# Shaping a nanobody against a PIN domain-containing protein

The starting design is a nanobody that sets all three binding loops (CDRs) against a PIN domain-containing protein from the Parcubacteria group.

Target sequence: MRKRVSRIMAKKQTMYLETSVISAYFDFWKGNPPQQRYTRQFWKEIVPHHRVYISDICLQELSQAQEEWYRNYLDILRDIEIITATMTVNILARKYVSAGIIPKNKLNDANHLAIASLHRMDFLVSWNQEHIVRPHKIHQVIVFNRSQNIHIPTIVKPSDFL

Starting design: QVQLVESGGGLVQSGDSLRLSCTASGRTLFIAIMGWYRQAPGKRRELVADIDIDGDTDYADSVKGRFTISRDNTKDTVYLQMNSLKPEDTAVYYCNAEKLYTGAQYWGKGTQVTVSS

Structure prediction before any mutation:
């Protein structure tokens, strides 16, 4: 391992996980086996090197699952810090919608972006390639956050670390 | 998968300058050490310069003072500015990405640089 890599790894960067990174660990519907494998590898090899957060928005979304599945989600989240979404977060999320970055019916996706931005996360990690991890959407967030003097998280998929 | 695309190579005269570019996919500049390697005919591939996610750089002794590695995060692009080129700089130059936590390495296809006397 290069000497510089060891120094970078000792610096624990922050990471906010959007809901899909939790749910994909289990893939209870067997909908995406490659995504599940990448997610489990991400949790094993990447998560321990970062200061990792989720939010009450994540818990709300996960709670819509069957009780057995929800208990499994909570088990992997046992030691993960939880951010409470504030009114300020919701205001920024609505600005993302008004700017056309996130569709009106996907306000929770906008909330994830807003949390990662306002809490100054180094990374926002998500499998949501339709509304979050898409080159055009990422560019729109960069331009918007810069115009508002808001921190710009690096928006990536779990597999991007591997 | 990481995609790395080099450009900017060519034929130049001794003393000239060239600027190589490497565009990376998937926000790789933020999660990998980016580097330039070169391989001359009959020689092993050698590190020329690298740059980490914090912008810290390192150089081979043979190019210090003449080459500069830099990055533009808004374009997902790493550059190698090569000044005062010499015939011994003639090689295929490869872009490299080394993932921080897994050590996985990804390579571009390379771009030829030829320096005539």
């Amino acid at each position: 391992m290069r000497k510089r890599v060891s120094r970078i790894m000792a610096k624990k960067q922050t990471m906010y996980l959007e809901t899909s990174v939790i749910s994909a660990y289990f893939d209870f519907w067997k909908g995406n086996p490659p995504q599940q494998r990448y997610t489990r590898q991400f949790w094993k090899e990447i998560v321990p090197h970062h200061r990792v957060y989720i939010s009450d928005i994540c818990l709300q979304e996960l709670s819509q699952a069957q009780e057995e599945w929800y208990r499994n989600y909570l088990d992997i989240l046992r030691d993960i810090e939880i951010i409470t979404a504030t009114m300020t977060v919701n205001i920024l999320a609505r600005k993302y919608v008004s700017a056309g970055i996130i569709p009106k019916n996907k306000l929770n996706d906008a909330n994830h972006l807003a949390i990662a931005s306002l809490h100054r996360m180094d990374f926002l990690v998500s499998w949501n390639q339709e509304h979050i991890v898409r080159p055009h959407k990422i560019h729109q967030v960069i331009v918007f956050n810069r115009s508002q003097n808001i921190h710009i998280p690096t928006i990536v998929k779990p597999s991007d670390f591997l | 998968q990481v995609q790395l695309v080099e450009s900017g190579g060519g034929l130049v005269q001794s003393g000239d300058s060239l600027r190589l570019s490497c565009t990376a996919s998937g926000r790789t500049l933020f999660i990998a050490i980016m580097g330039w390697y070169r391989q001359a005919p009959g020689k092993r591939r050698e590190l020329v310069a690298d740059i980490d996610i914090d912008g810290d750089t390192d150089y081979a002794d043979s190019v210090k003072g003449r080459f500069t590695i830099s990055r533009d995060n808004t374009k997902d692009t790493v550059y190698l500015q090569m000044n005062s080129l010499k015939p011994e700089d003639t090689a295929v130059y490869y872009c490299n990405a080394e993932k921080l936590y897994t050590g996985a390495q990804y390579w571009g296809k390379g771009t030829q640089v030829t320096v005539s006397s």

Residues are numbered sequentially along each chain, not by an antibody scheme. CDR1 lies against target Phe123, Thr154, Val156, Asp160 and Phe161. The acidic CDR2 faces target Arg2, Arg4, Ile8 and Lys11, while CDR3 touches both ends of the target chain and a patch around its His49. All structures are computed, and every verdict on binding comes from a prediction of the interface, not a measurement.

## E98D

Problem: Binder Glu98 in CDR3 forms a salt bridge with target Arg2. What does the shorter acid of E98D do?

Solution: The design ranks far worse than the start and has no reliable pose. Aspartate keeps the charge, so reach probably matters here.

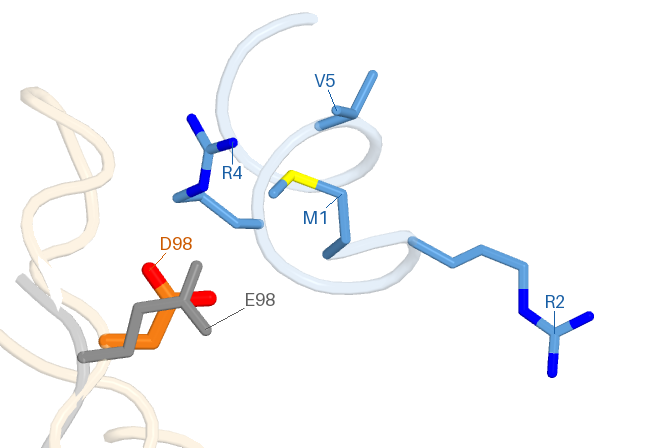
E98D with target Met1, Arg2, Arg4 and Val5; close-ups show the old side chain in gray, the new in orange and target residues in blue. Each close-up shows one of several predicted models, with close polar atoms joined by dashes; a bond that most other predictions lack is treated as absent in the text.

## D58F

Problem: Binder Asp58 in CDR2 only grazes target Arg4. How does the aromatic substitution D58F fare?

Solution: It is expected to reduce affinity greatly, and the binder's placement becomes uncertain. Even with little direct contact, a negative charge may help beside this basic stretch of target.

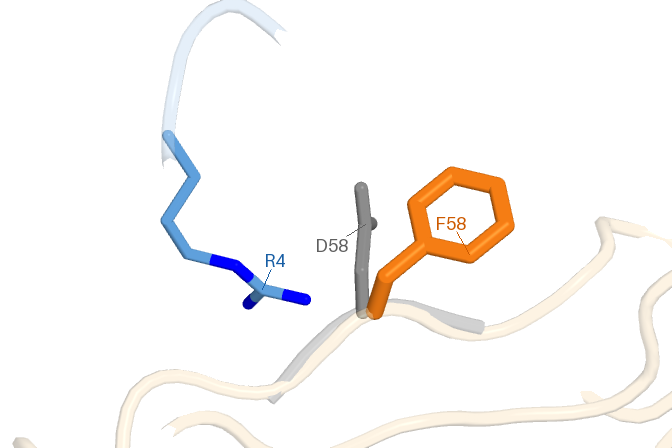
D58F laid onto the earlier design's pose, with target Arg4.

## A104K and Q105E

Problem: In CDR3, binder Ala104 brushes target Leu162 and binder Gln105 has no lasting partner. What follows when A104K and Q105E add charges?

Solution: The pair ranks worse. Lys104 stays at the margin, and binder Thr102 loses its packing against target Leu162. The loop may be disturbed, though neither substitution can be singled out.

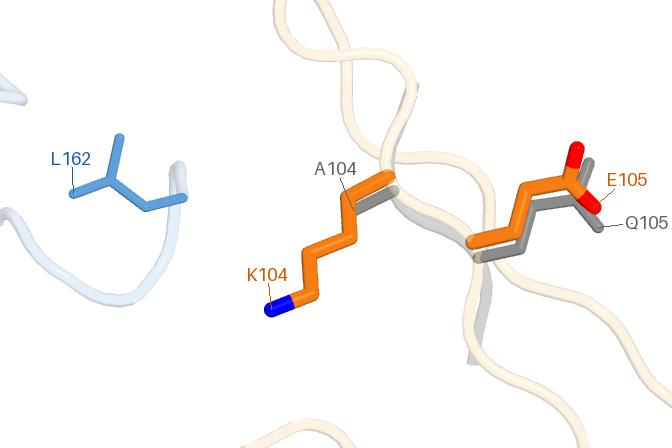
A104K and Q105E with target Leu162.

## G26F and D50E

Problem: Binder Gly26 in CDR1 lightly touches target Val156 and Asp160, while binder Asp50 in CDR2 forms salt bridges with target Arg2 and Arg4. How does a design with G26F and D50E rank?

Solution: It ranks far worse, with no dependable model of the complex. Both residues grow, and either could upset the fit.

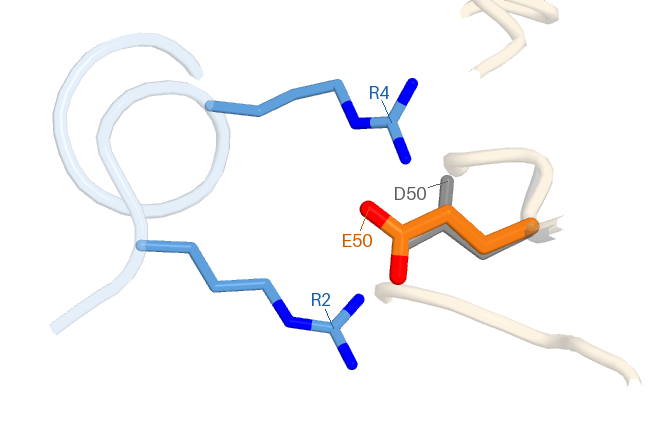
D50E laid onto the earlier design's pose, with target Arg2 and Arg4.

## D50E

Problem: What does D50E do alone, lengthening the binder acid that pairs with target Arg2 and Arg4?

Solution: A large reduction in affinity is expected. Glu50 packs and pairs with target Arg4 but gives up the bridge to Arg2. Binder Glu98 also takes up Arg4, while binder Asp52 loses its contacts with target Arg4 and Ile8. One extra methylene seems enough to rearrange this charge network.

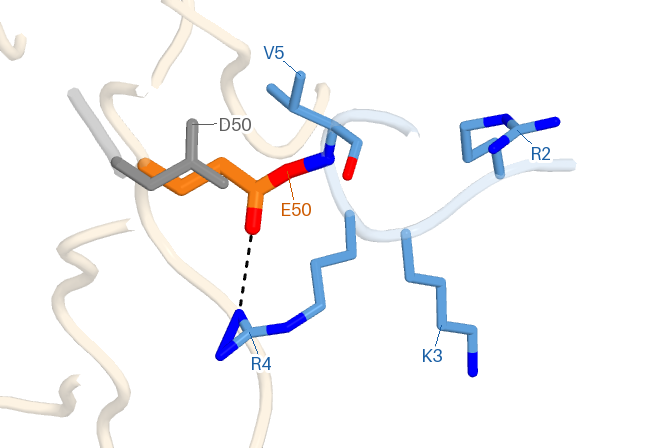
D50E with target Arg2, Lys3, Arg4 and Val5.

## T57I and L100W

Problem: Binder Thr57 in CDR2 skims target Arg4, and binder Leu100 in CDR3 rests on target Ile8. What comes of T57I with L100W?

Solution: This design ranks far worse and cannot be placed with confidence. Tryptophan may be too bulky beside the target helix, but its effect is not separated from that of T57I.

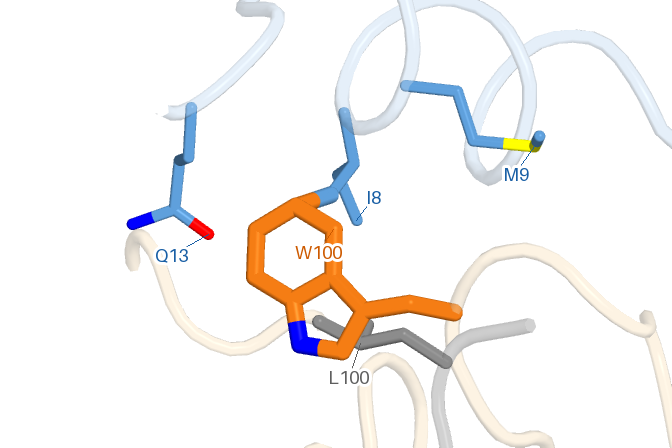
L100W with target Ile8, Met9 and Gln13.

## I53Q and D54F

Problem: In CDR2, binder Ile53 lies against target Ile8, and binder Asp54 forms a salt bridge with target Lys11. What is the effect of I53Q with D54F?

Solution: The pair ranks better and replaces the start as the working design. Gln53 hydrogen-bonds to target Gln13, and Phe54 covers target Ile8, Lys11 and Gln13. Binder Arg27 gains packing with target Thr154, and binder Thr102 a hydrogen bond to the backbone of target Leu162. The ring's broad contact may outweigh an exposed salt bridge, although the credit belongs to the pair.

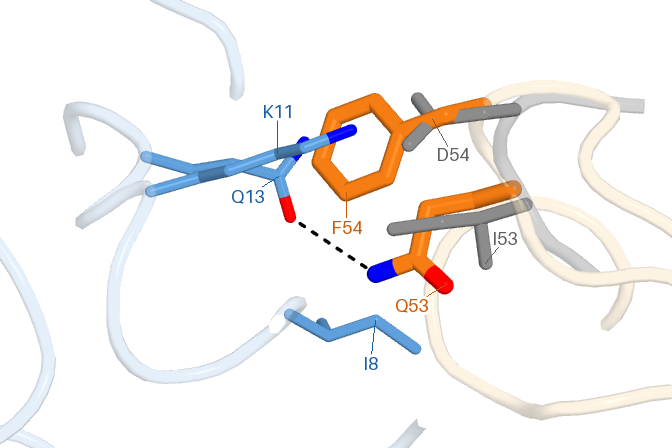
I53Q and D54F with target Ile8, Lys11 and Gln13.

## I31V

Problem: Binder Ile31 in CDR1 sits against target Phe123, Asp160 and Phe161. What happens when I31V removes one carbon?

Solution: It is expected to enhance affinity and joins the working design. Val31 keeps target Asp160 and Phe161 but leaves Phe123. Binder Arg27 trades target Thr154 for Ile138, Asp160 and a hydrogen bond to the Ile155 backbone, while the new hydrogen bonds of binder Gln53 and Thr102 disappear. The smaller side chain may let CDR1 settle more closely.

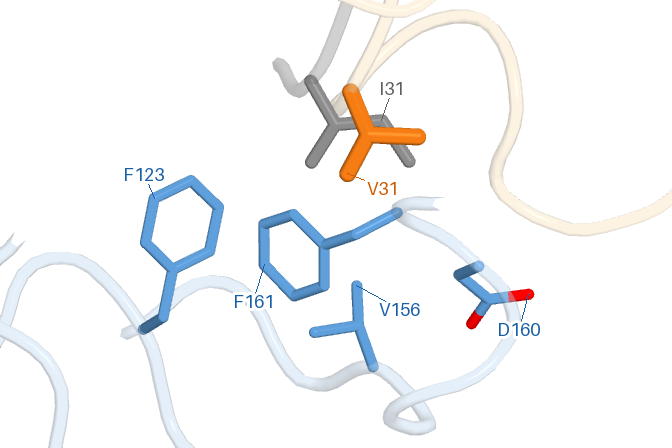
I31V with target Phe123, Val156, Asp160 and Phe161.

## D56N and Y101D

Problem: Binder Asp56 hydrogen-bonds through its backbone to target Arg4. Binder Tyr101 in CDR3 nestles among target Met9, Ile46, His49 and His50, hydrogen-bonding to the last. How do D56N and Y101D fare together?

Solution: They rank far worse than the working design, leaving no trustworthy pose. A small acid in place of a well-packed ring is the likelier cause, though D56N may contribute.

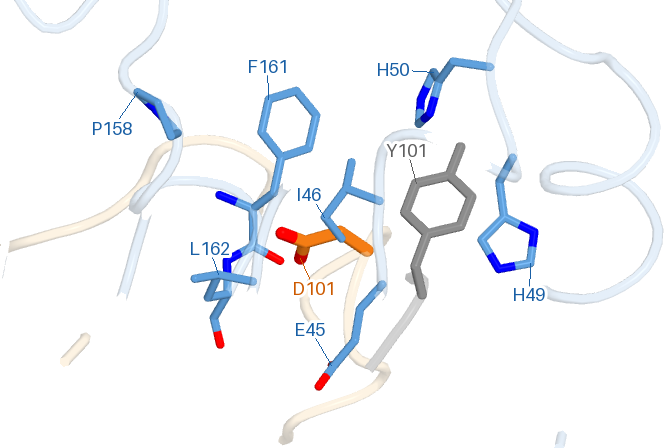
Y101D laid onto the earlier design's pose, with target residues including Ile46, His49 and His50.

## L100I

Problem: Binder Leu100 leans on target Ile8. What does L100I do by moving the branch point of the side chain?

Solution: The design ranks better, so Ile100 is carried forward. It still packs against target Ile8, and the contacts do not explain the gain. A subtly better shape match is possible.

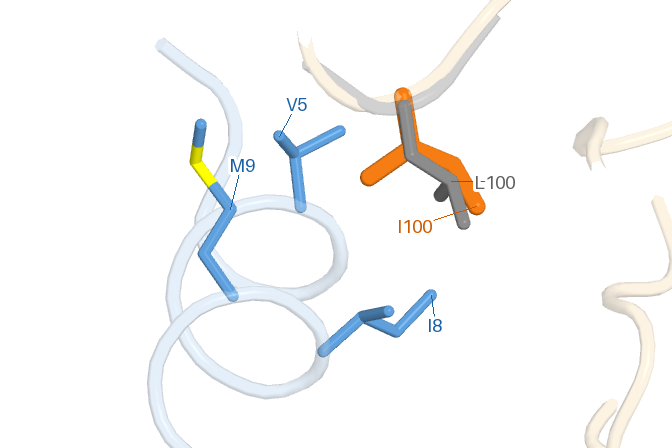
L100I with target Val5, Ile8 and Met9.

## K99H

Problem: In the working design, binder Lys99 hydrogen-bonds to the backbone of target Asp160 and lies along target Phe161 and Leu162. How does K99H compare?

Solution: Affinity is expected to be sharply reduced, and no convincing pose emerges. Histidine, shorter and mostly neutral, probably cannot reproduce lysine's reach to that backbone.

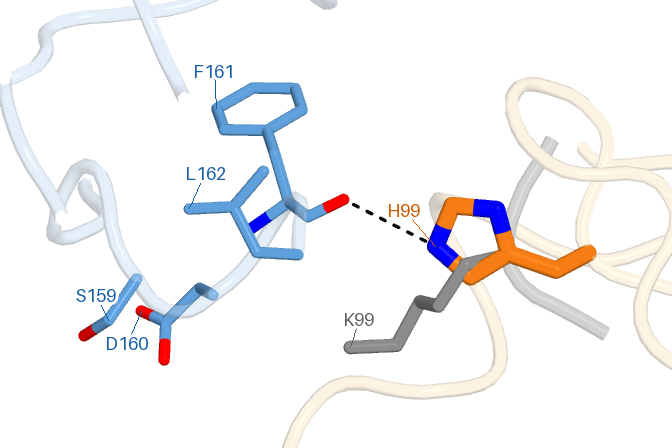
K99H with target Ser159, Asp160, Phe161 and Leu162.

## R27K

Problem: Binder Arg27 packs against target Ile138, Val156 and Asp160 and hydrogen-bonds to the backbone of target Ile155. What results from changing the basic group with R27K?

Solution: The design ranks far worse. Lys27 retains only target Val156. Binder Val31 also loses target Asp160, and binder Tyr106 loses a hydrogen bond to the backbone of target Leu162. Arginine's flat guanidinium group appears to supply more than charge.

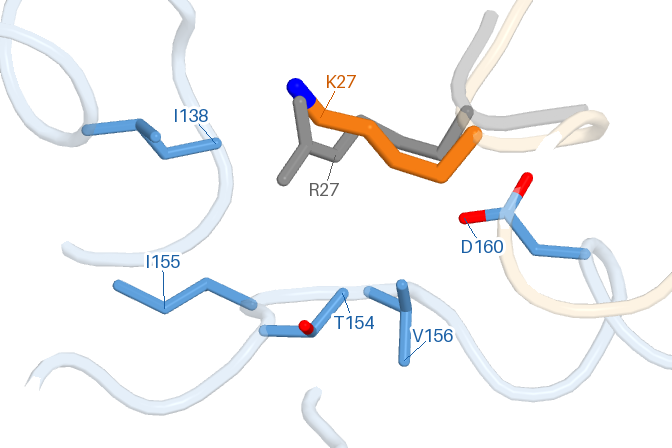
R27K with target Ile138, Thr154, Ile155, Val156 and Asp160.

## R27K and D56G

Problem: Binder Arg27 contacts target Ile138, Ile155, Val156 and Asp160, and the backbone of binder Asp56 bonds to target Arg4. What if R27K comes with D56G?

Solution: This ranks worse than the working design. Lys27 again keeps only target Val156, and binder Val31 exchanges target Asp160 for Phe123. Gly56 preserves the bond to Arg4, which needs no side chain. The setback is milder than with R27K alone, so glycine may compensate in part.

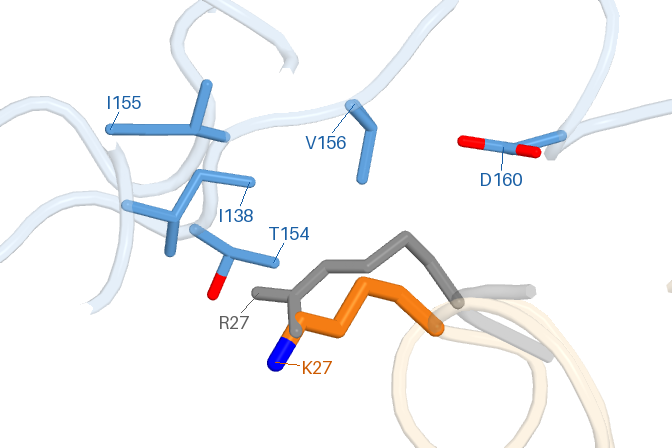
R27K in the paired design, with target Ile138, Thr154, Ile155, Val156 and Asp160.

## K99F

Problem: Binder Lys99 engages the target's last three residues, Asp160 to Leu162. How does the nonpolar ring of K99F fare there?

Solution: It is expected to reduce affinity substantially. Phe99 scarcely meets target Asp160 and Phe161, and binder Arg27 loses target Ile138, Ile155 and Val156. Binder Phe30 gains target Val156 and binder Gln53 bonds to target Gln13 again. Losing the lysine seems to shift contacts well beyond CDR3.

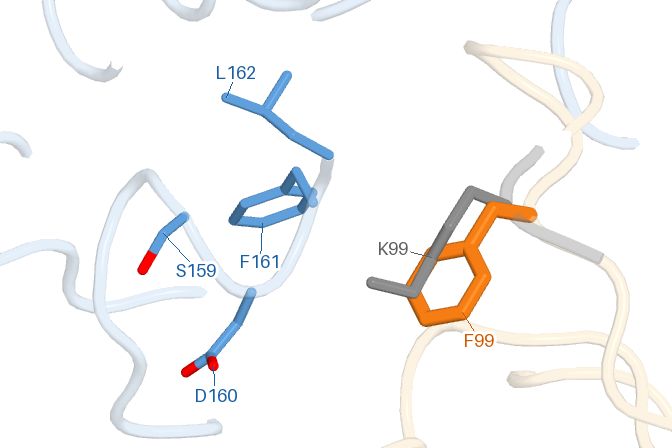
K99F with target Ser159, Asp160, Phe161 and Leu162.

## R27P and Y101F

Problem: Binder Arg27 bonds to the backbone of target Ile155 and binder Tyr101 to target His50, and both pack against several target residues. What do R27P and Y101F do together?

Solution: The design ranks far worse, and its binding mode is unresolved. Neither new side chain can make the old hydrogen bond, and proline may also bend CDR1, so either substitution could be responsible.

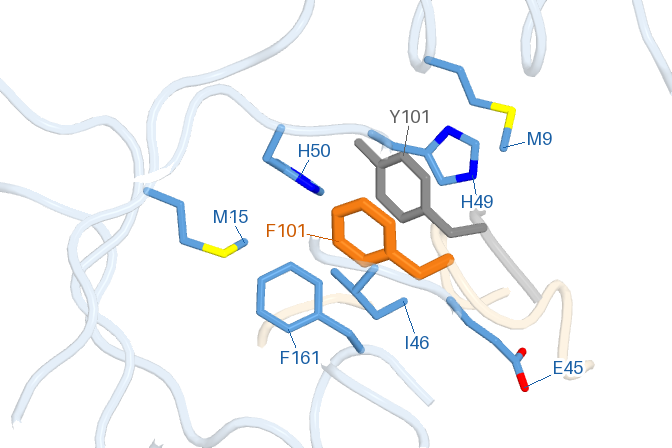
Y101F laid onto the earlier design's pose, with target residues including Met9, Ile46, His49 and His50.

## Y101H

Problem: Binder Tyr101 touches target Met9, Ile46, His49 and His50, with a hydrogen bond to His50. Where does the smaller ring of Y101H rank?

Solution: It ranks far worse. His101 packs against the same four residues but lacks the hydrogen bond, suggesting that tyrosine's length and hydroxyl matter.

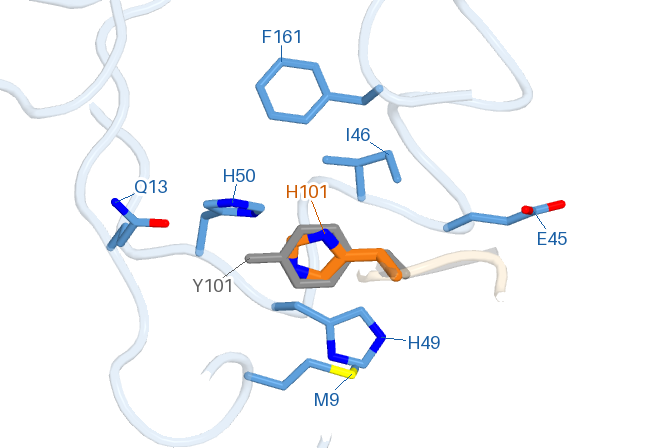
Y101H with target residues including Met9, Ile46, His49 and His50.

## K99V

Problem: Binder Lys99 reaches the backbone of target Asp160 while resting on Phe161 and Leu162. What does the branched side chain of K99V bring?

Solution: Much reduced affinity is expected. Val99 keeps only target Leu162, and binder Ile33 loses its packing with target Ile8, though binder Gln53 regains target Gln13. Like histidine and phenylalanine, valine lacks the long, amine-tipped chain this site appears to favor.

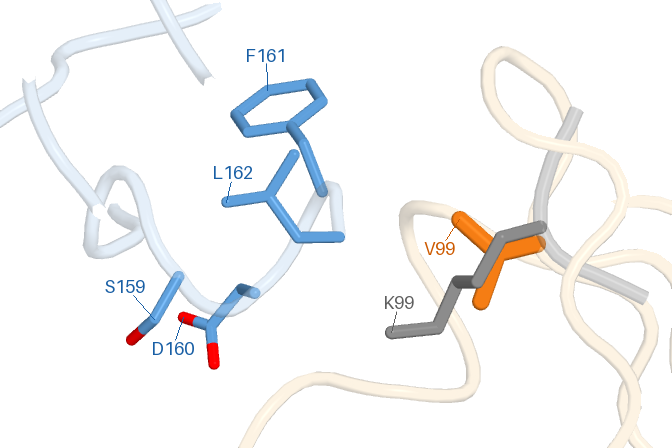
K99V with target Ser159, Asp160, Phe161 and Leu162.

## The final design: I31V, I53Q, D54F and L100I

The best design carries these four substitutions, ranks far better than the start and has a confidently predicted interface.

Final sequence: QVQLVESGGGLVQSGDSLRLSCTASGRTLFVAIMGWYRQAPGKRRELVADIDQFGDTDYADSVKGRFTISRDNTKDTVYLQMNSLKPEDTAVYYCNAEKIYTGAQYWGKGTQVTVSS

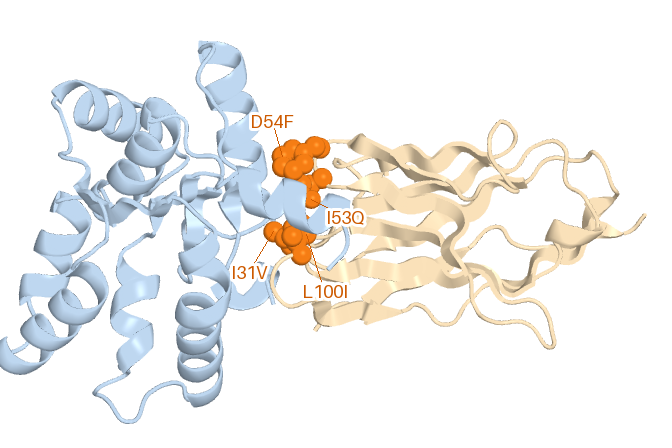
The final complex, with the target in pale blue, the binder in pale orange and side chains that differ from the start as orange spheres.

## What this target wants from a binder

Opposite target Arg2 and Arg4, the predictions favor binder acids of particular lengths, Asp50 and Glu98, supported by Asp52 and the nearby Asp58. Around target Ile8 they favor nonpolar packing from binder Ile100 and from Phe54, which is tested only together with Gln53.

Toward the target's C-terminus, they favor binder Arg27 and Lys99, long basic residues that both pack and hydrogen-bond to the target backbone, alongside a compact Val31. At target His50, binder Tyr101 supplies the preferred combination of ring and hydrogen bond.

The predictions argue against replacing binder Lys99, putting phenylalanine at binder position 58, or assuming that similar residues are interchangeable. E98D, D50E, R27K and Y101H each preserve a charge or a ring, yet each is expected to reduce affinity greatly. The conservative substitutions that rank better here are those that adjust nonpolar shape.